The target, a bacterial ChrR-like cupin domain-containing protein: MLDEAVNCNSMEWQEAGEPYYRGTQIKILREDKDGRSVILKLPKGFRMEGHTHIHNEQHFILKGQYEMNGQVFSQGTYQLIHTDMTHGPFTSETGAEVLIIWQKS

The starting design, an 85-residue minibinder: RPRKKGIARFEFQPFITPTPNGAFYNFVLDPFDADGRFIFRVGDQGFLEAPPDELERRLERAAREGRAQMERHARRYDRRRRAAQ

This is the structural model for those sequences.
Amino acid sequence: MLDEAVNCNSMEWQEAGEPYYRGTQIKILREDKDGRSVILKLPKGFRMEGHTHIHNEQHFILKGQYEMNGQVFSQGTYQLIHTDMTHGPFTSETGAEVLIIWQKS
Amino acid sequence: RPRKKGIARFEFQPFITPTPNGAFYNFVLDPFDADGRFIFRVGDQGFLEAPPDELERRLERAAREGRAQMERHARRYDRRRRAAQ
């Protein structure tokens, strides 16, 4: 585990693979036994069914936007996602880049 | 309108990505109602450090424990969503 900074602009996108929506790409910033910090690149036409999470997650939209429950969330939006909330369905016609952080609680 | 139906069964899928020091896992649990309709997805993910000769055993334990936790979470959530309508 590294305690040092990483610059995501020097990283290459990788395919996220299943179970992510086809064409979703990922940059892994931190990954250890206590959690993960990634950037997801959502392709144009991204869709995800409604779901819940075992752990709280933090989302920050770096680029683009997505829509959930008739509301548009765009660049600069921070969202704390609690384990007992349903999220989605999600769509993104334009695509987006989202910082996602989760930590075991 | 008919009330939302509860969970009748689960489908569990472990997606594993090897890493140099172990594996990253994505667990997916999909509950279905008695009519076979998908209700909602539960996701869990984690990173497991393990020597090569212990990795499979530790992944099996992680999947077993993770599935149990996800099923408990799903049942708790299902009760809330059905009570709220």
């Amino acid at each position: 585990m590294l305690d040092e900074a990483v610059n995501c602009n020097s990283m290459e996108w990788q395919e996220a693979g299943e179970p992510y929506y086809r064409g979703t790409q990922i940059k892994i910033l931190r990954e250890d036994k206590d959690g993960r910090s990634v950037i997801l690149k959502l392709p144009k036409g991204f869709r995800m069914e409604g779901h819940t999470h075992i752990h709280n997650e933090q989302h920050f939209i770096l680029k683009g936007q997505y829509e959930m429950n008739g509301q548009v969330f765009s660049q600069g939006t921070y969202q704390l996602i609690h384990t007992d909330m349903t999220h989605g369905p999600f769509t993104s016609e334009t695509g987006a880049e989202v910082l996602i952080i989760w930590q075991k609680s | 309108r008919p009330r939302k139906k509860g969970i009748a069964r689960f489908e569990f899928q472990p997606f594993i990505t090897p890493t140099p020091n172990g594996a990253f896992y994505n667990f997916v649990l999909d509950p279905f109602d008695a009519d076979g309709r998908f209700i909602f997805r539960v996701g869990d993910q984690g990173f497991l450090e393990a020597p090569p000769d212990e990795l499979e055993r530790r992944l099996e334990r992680a999947a077993r424990e993770g599935r149990a936790q996800m099923e408990r979470h799903a049942r708790r959530y299902d009760r809330r969503r059905r009570a709220a309508q």

The site centers on a stretch of the target running from Glu49 to His55. The binder's third strand pairs with it through backbone hydrogen bonds, while its first helix lies over target Thr52, Ile54 and Thr83. Other binder side chains reach target Pro19, Glu31, Arg36 and Trp102. All structures and binding effects here are computed, not measured. Each trial mutates the best design so far, called the incumbent.

What does F47L do on the binder's third strand?

Result: The modelled interaction is essentially unchanged. Leucine rests against target Glu31 and Asp32 as phenylalanine does, so the ring seems dispensable. The starting design remains the incumbent.

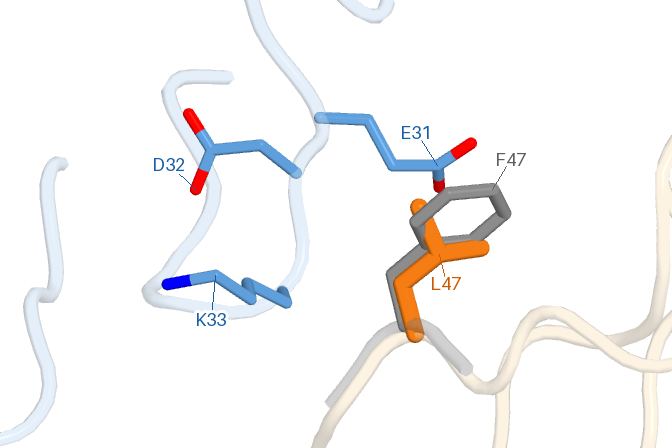
F47L beside target Glu31, Asp32 and Lys33, with the old side chain in gray, the new one in orange and target residues in blue. Throughout, dashed lines are the polar contacts of just the one model drawn; the discussion ignores those that don't recur across predictions.

How does Q45W fare on the same strand?

Result: The calculation has no preference. Binder Gln45 leans on target Trp102, and the much larger tryptophan also reaches Gly35, Arg36, His55 and Lys104. Touching more of the target brings no predicted benefit here, and glutamine stays.

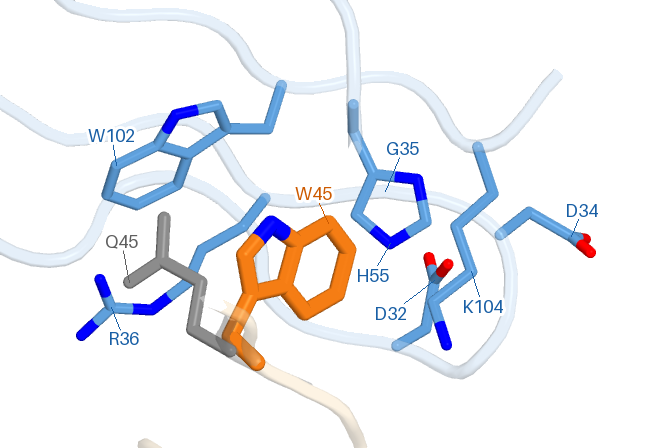
Q45W among target Gly35, Arg36, His55, Trp102 and Lys104.

What about Q69A, in the first helix?

Result: It ties with the incumbent in silico. Alanine gives up most of the glutamine's contact with target Ile54, which suggests that this contact contributes little. The mutation is not kept.

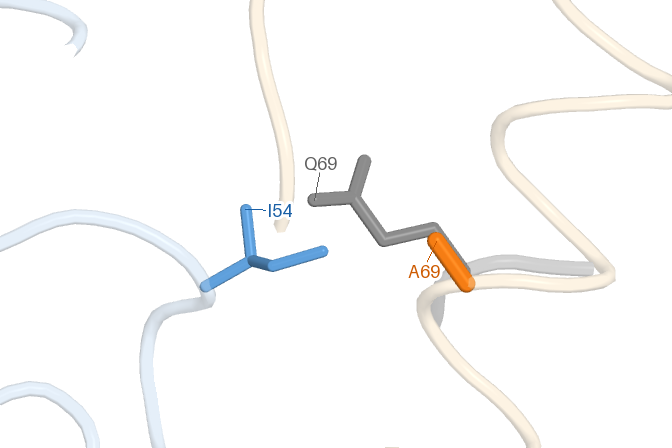
Q69A next to target Ile54.

What happens with V28N/F40L, in the second strand and a loop?

Result: The modelled interface holds level. Asparagine nearly loses the valine's contact with target Pro19, while leucine settles against target His51 and Thr52, where binder Phe40 only grazed Gly50. The effects may cancel, or both may be small. Neither mutation is carried forward.

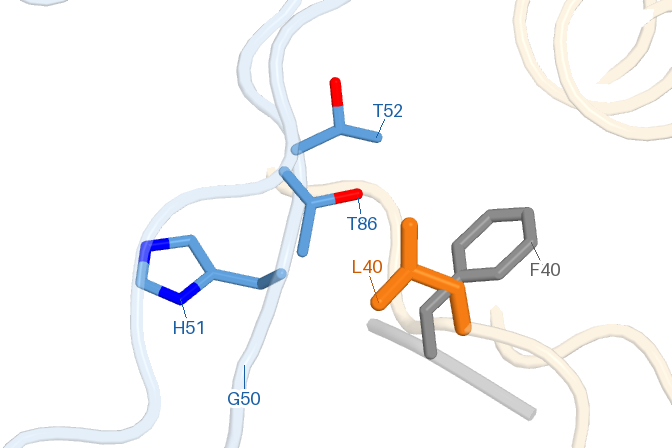
F40L with target Gly50, His51, Thr52 and Thr86.

Does N26W, on the second strand, make a difference?

Result: Predicted stability stays about the same. Tryptophan retains the contact with target Pro19 and adds Tyr20, but binder His73 loses a hydrogen bond to the backbone of target Thr83. The incumbent stands.

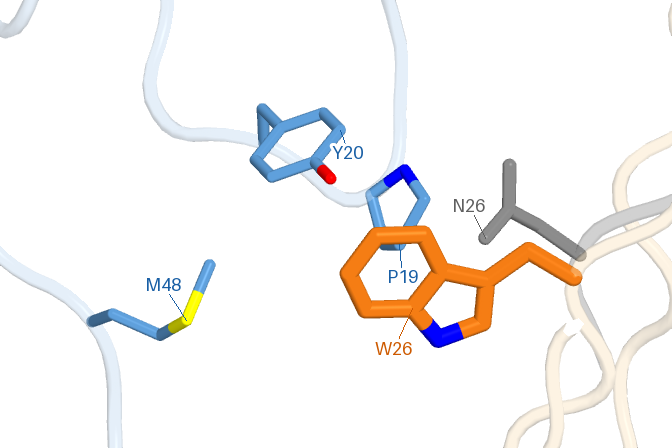
N26W near target Pro19, Tyr20 and Met48.

How does the helix respond to Q69T/R80A?

Result: The pair is neither favored nor disfavored by the calculation, and is set aside. Binder Gln69 lay against target Ile54 and binder Arg80 brushed Asp84, whereas neither replacement keeps a steady contact. Both side chains appear expendable in this design.

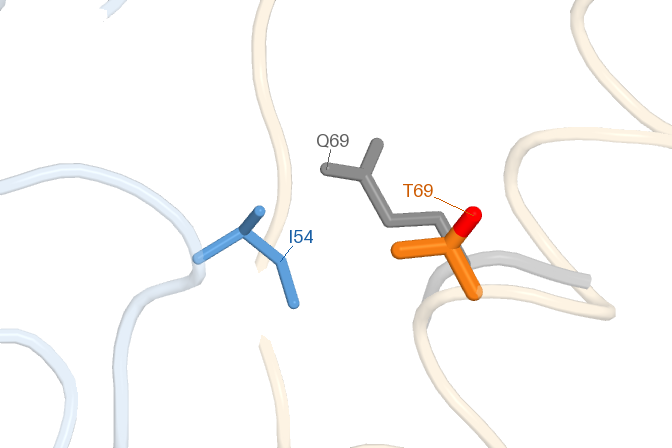
Q69T alongside target Ile54.

And R80M by itself?

Result: The variant matches the incumbent in silico without displacing it. Methionine makes fuller contact with target Asp84 than arginine did, though a nonpolar side chain probably has little to offer a carboxylate.

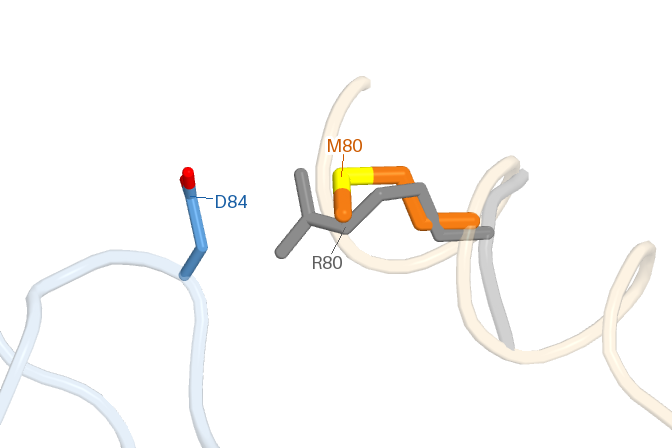
R80M beside target Asp84.

What comes of D44M, in the third strand?

Result: The modelled interaction is about as strong as before. Methionine preserves the packing against target Ile54 but loses the aspartate's hydrogen bond to His55. Binder Gln45 gains one to target Tyr20, perhaps compensating. Aspartate stays.

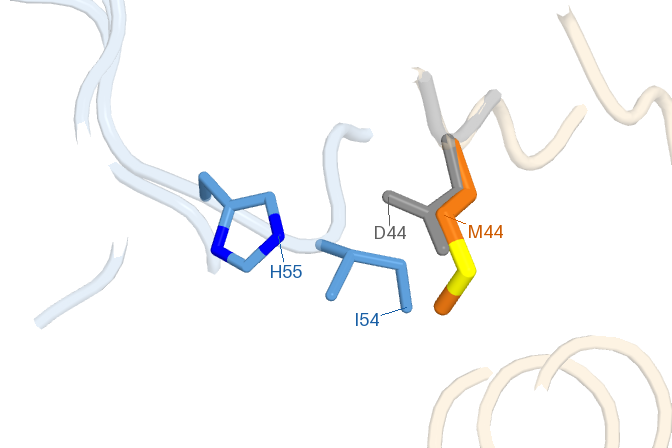
D44M with target Ile54 and His55.

What is the effect of Y77V, in the first helix?

Result: The modelled interface improves, and this variant becomes the incumbent. Tyrosine lay against target Thr52 and hydrogen-bonded to Thr86, while valine only skims that surface. However, binder Phe40 now packs against both threonines, and binder Val42 against Thr52. Removing a bulky ring plausibly lets its neighbors fit more closely.

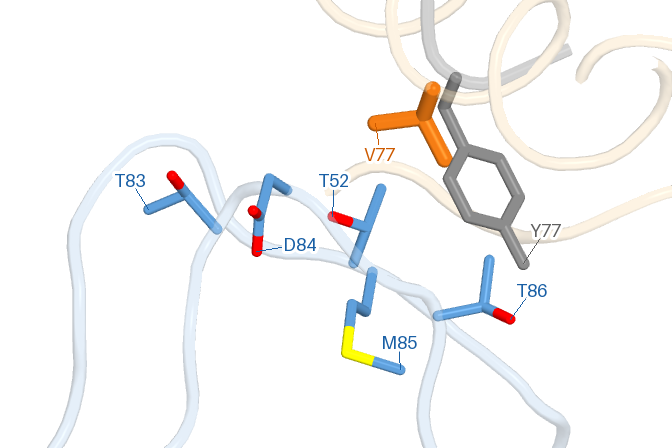
Y77V facing target Thr52, Thr83, Asp84 and Thr86.

With Val77 in place, how does G46R fare in the third strand?

Result: It is predicted to destabilize the complex and is dropped. Glycine has only a glancing contact with target Trp102, and arginine merely brushes Ile54 and His55. The contacts do not explain the loss, though the strand may need glycine's small size or flexibility.

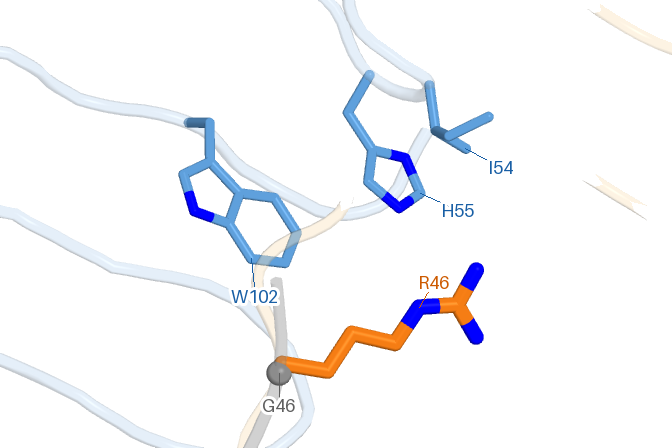
G46R near target Ile54, His55 and Trp102.

What does D44L do nearby?

Result: The calculation is indifferent, so the incumbent stays. Aspartate and leucine both sit against target Ile54. Together with the methionine trial, this suggests that binder position 44 accepts charged and nonpolar side chains alike.

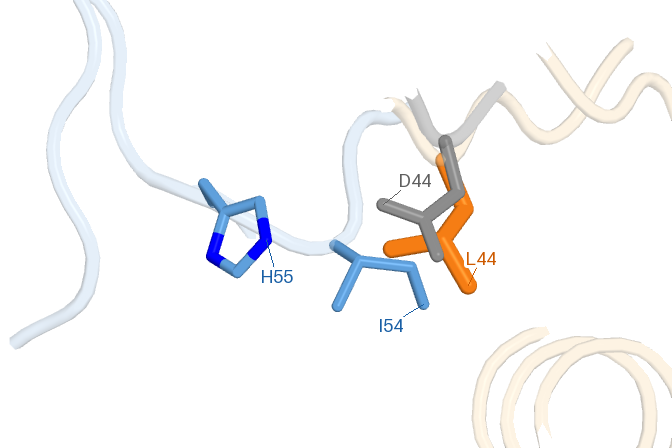
D44L next to target Ile54 and His55.

What about F40I, in the loop before that strand?

Result: It is strongly disfavored by the calculation and discarded. Binder Phe40 covers target Thr52 and Thr86, but with isoleucine the binder cannot be placed reliably on the target. A side chain that branches near the backbone may be a poor substitute for the broad, flat ring.

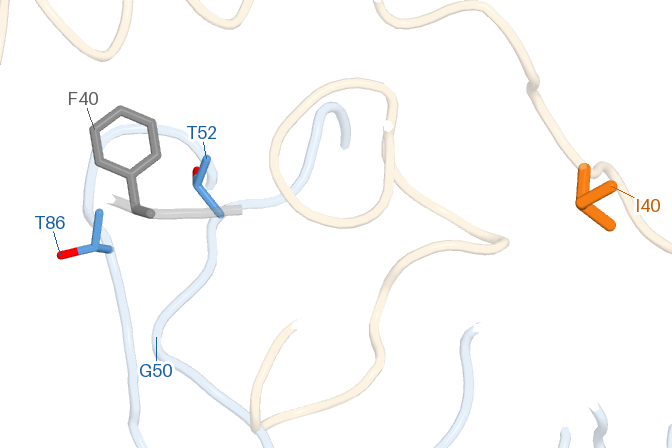
F40I, overlaid on the earlier design's pose, with target Gly50, Thr52 and Thr86.

How does F47L behave in the Val77 design?

Result: It outperforms the incumbent in silico and is carried forward. Here binder Phe47 contacts only target Asp32, whereas leucine reaches Glu31 as well. In the starting design phenylalanine already touched both, which may be why the same mutation was neutral there.

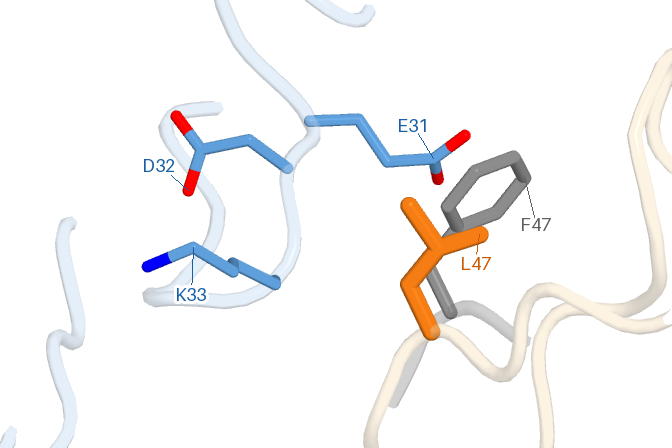
F47L with target Glu31, Asp32 and Lys33.

What follows from R41H, in the third strand?

Result: The modelled interface deteriorates sharply, and arginine is retained. Binder Arg41 forms backbone hydrogen bonds with target Gly50 and Thr52 and lies against His51. The histidine variant yields no trustworthy bound arrangement. Histidine could in principle make the same backbone bonds, so the arginine side chain probably helps support the pairing.

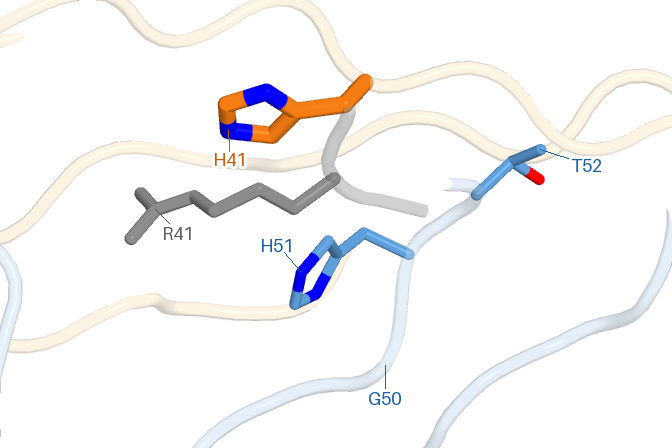
R41H beside target Gly50, His51 and Thr52.

How do the loop and helix mutations F40L/R80M work together?

Result: The pair underperforms badly in silico and is rejected. In the incumbent, binder Phe40 rests on target Thr52 and Thr86, and binder Arg80 now forms a salt bridge with target Asp84. The variant has no dependable docked structure. Both mutations appeared in neutral trials before those contacts formed, and either could be responsible here.

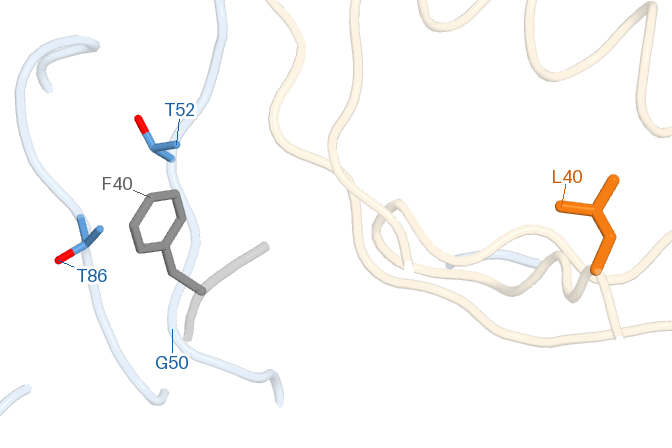
F40L, superimposed on the earlier design's pose, near target Gly50, Thr52 and Thr86.

What about T19R/R80N, which changes another loop along with the helix?

Result: The modelled interaction gets stronger, and both mutations join the incumbent. Binder Thr19 hardly reached target Glu31, but arginine forms a salt bridge with it, despite the nearby positive charge of target Arg36. Binder Asn80 gives up the bridge to target Asp84, and binder Gln45 gains a hydrogen bond to target Tyr20. The new charge pair is a plausible cause, although neither mutation is tested alone.

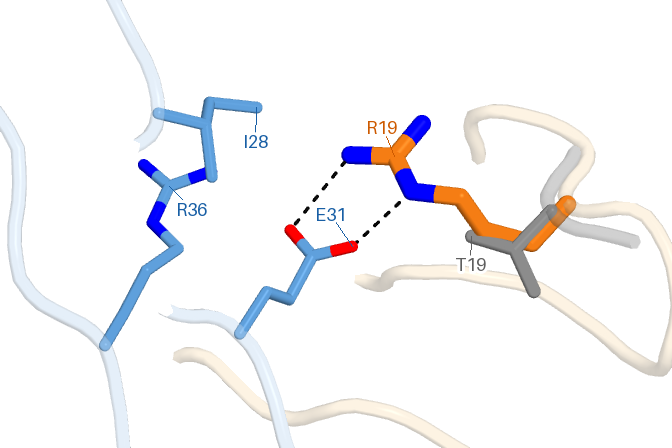
T19R among target Ile28, Glu31 and Arg36.

What does F24S/F40L do to the second strand and the position 40 loop?

Result: It is predicted to destabilize the complex greatly and is not kept. Serine replaces the ring's packing against target Glu31 and Arg36 with hydrogen bonds, while leucine holds target Thr52 but loses Thr86. Binder Gln45 also shifts its hydrogen bonding from target Tyr20 and Trp102 to Arg36. Lost aromatic packing may be the cost, but it cannot be assigned to one mutation.

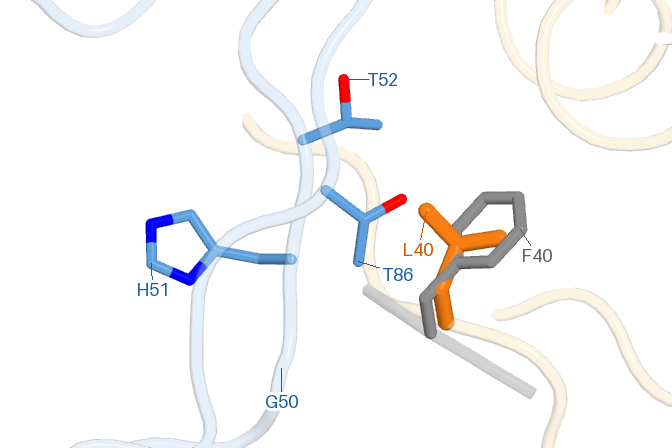
F40L alongside target Gly50, His51, Thr52 and Thr86.

The best design overall carries T19R/F47L/Y77V/R80N and far outperforms the start in silico: RPRKKGIARFEFQPFITPRPNGAFYNFVLDPFDADGRFIFRVGDQGLLEAPPDELERRLERAAREGRAQMERHARRVDRNRRAAQ

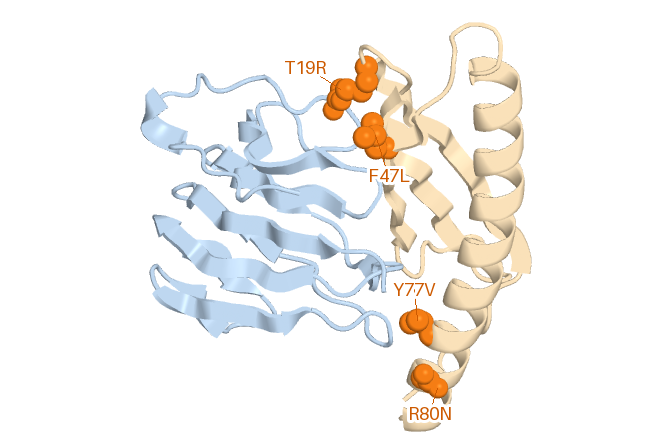
The final complex, with the target in pale blue, the binder in pale orange and the side chains that differ from the start as orange spheres.

The predictions favor a binder that pairs a strand with target Gly50, Thr52 and Ile54, using the backbones of binder Arg41 and Gly43. Beside that strand they favor an aromatic ring at position 40 over target Thr52 and Thr86, and a compact valine rather than tyrosine at 77. Binder Met70 and His73 cover target Ile54, and binder Phe15 rests on target Pro19, though none of these three is varied.

Around target Glu31, the preferred binder has leucine at 47, phenylalanine at 24 and a positively charged arginine at 19, with the last two supported only by paired mutations. Binder positions 44 and 69 look tolerant, and tryptophan at 26 or 45 adds contact without predicted gain. The calculations argue against histidine at 41, isoleucine at 40 and arginine in place of Gly46, and they suggest caution with leucine at 40 once Val77 is present.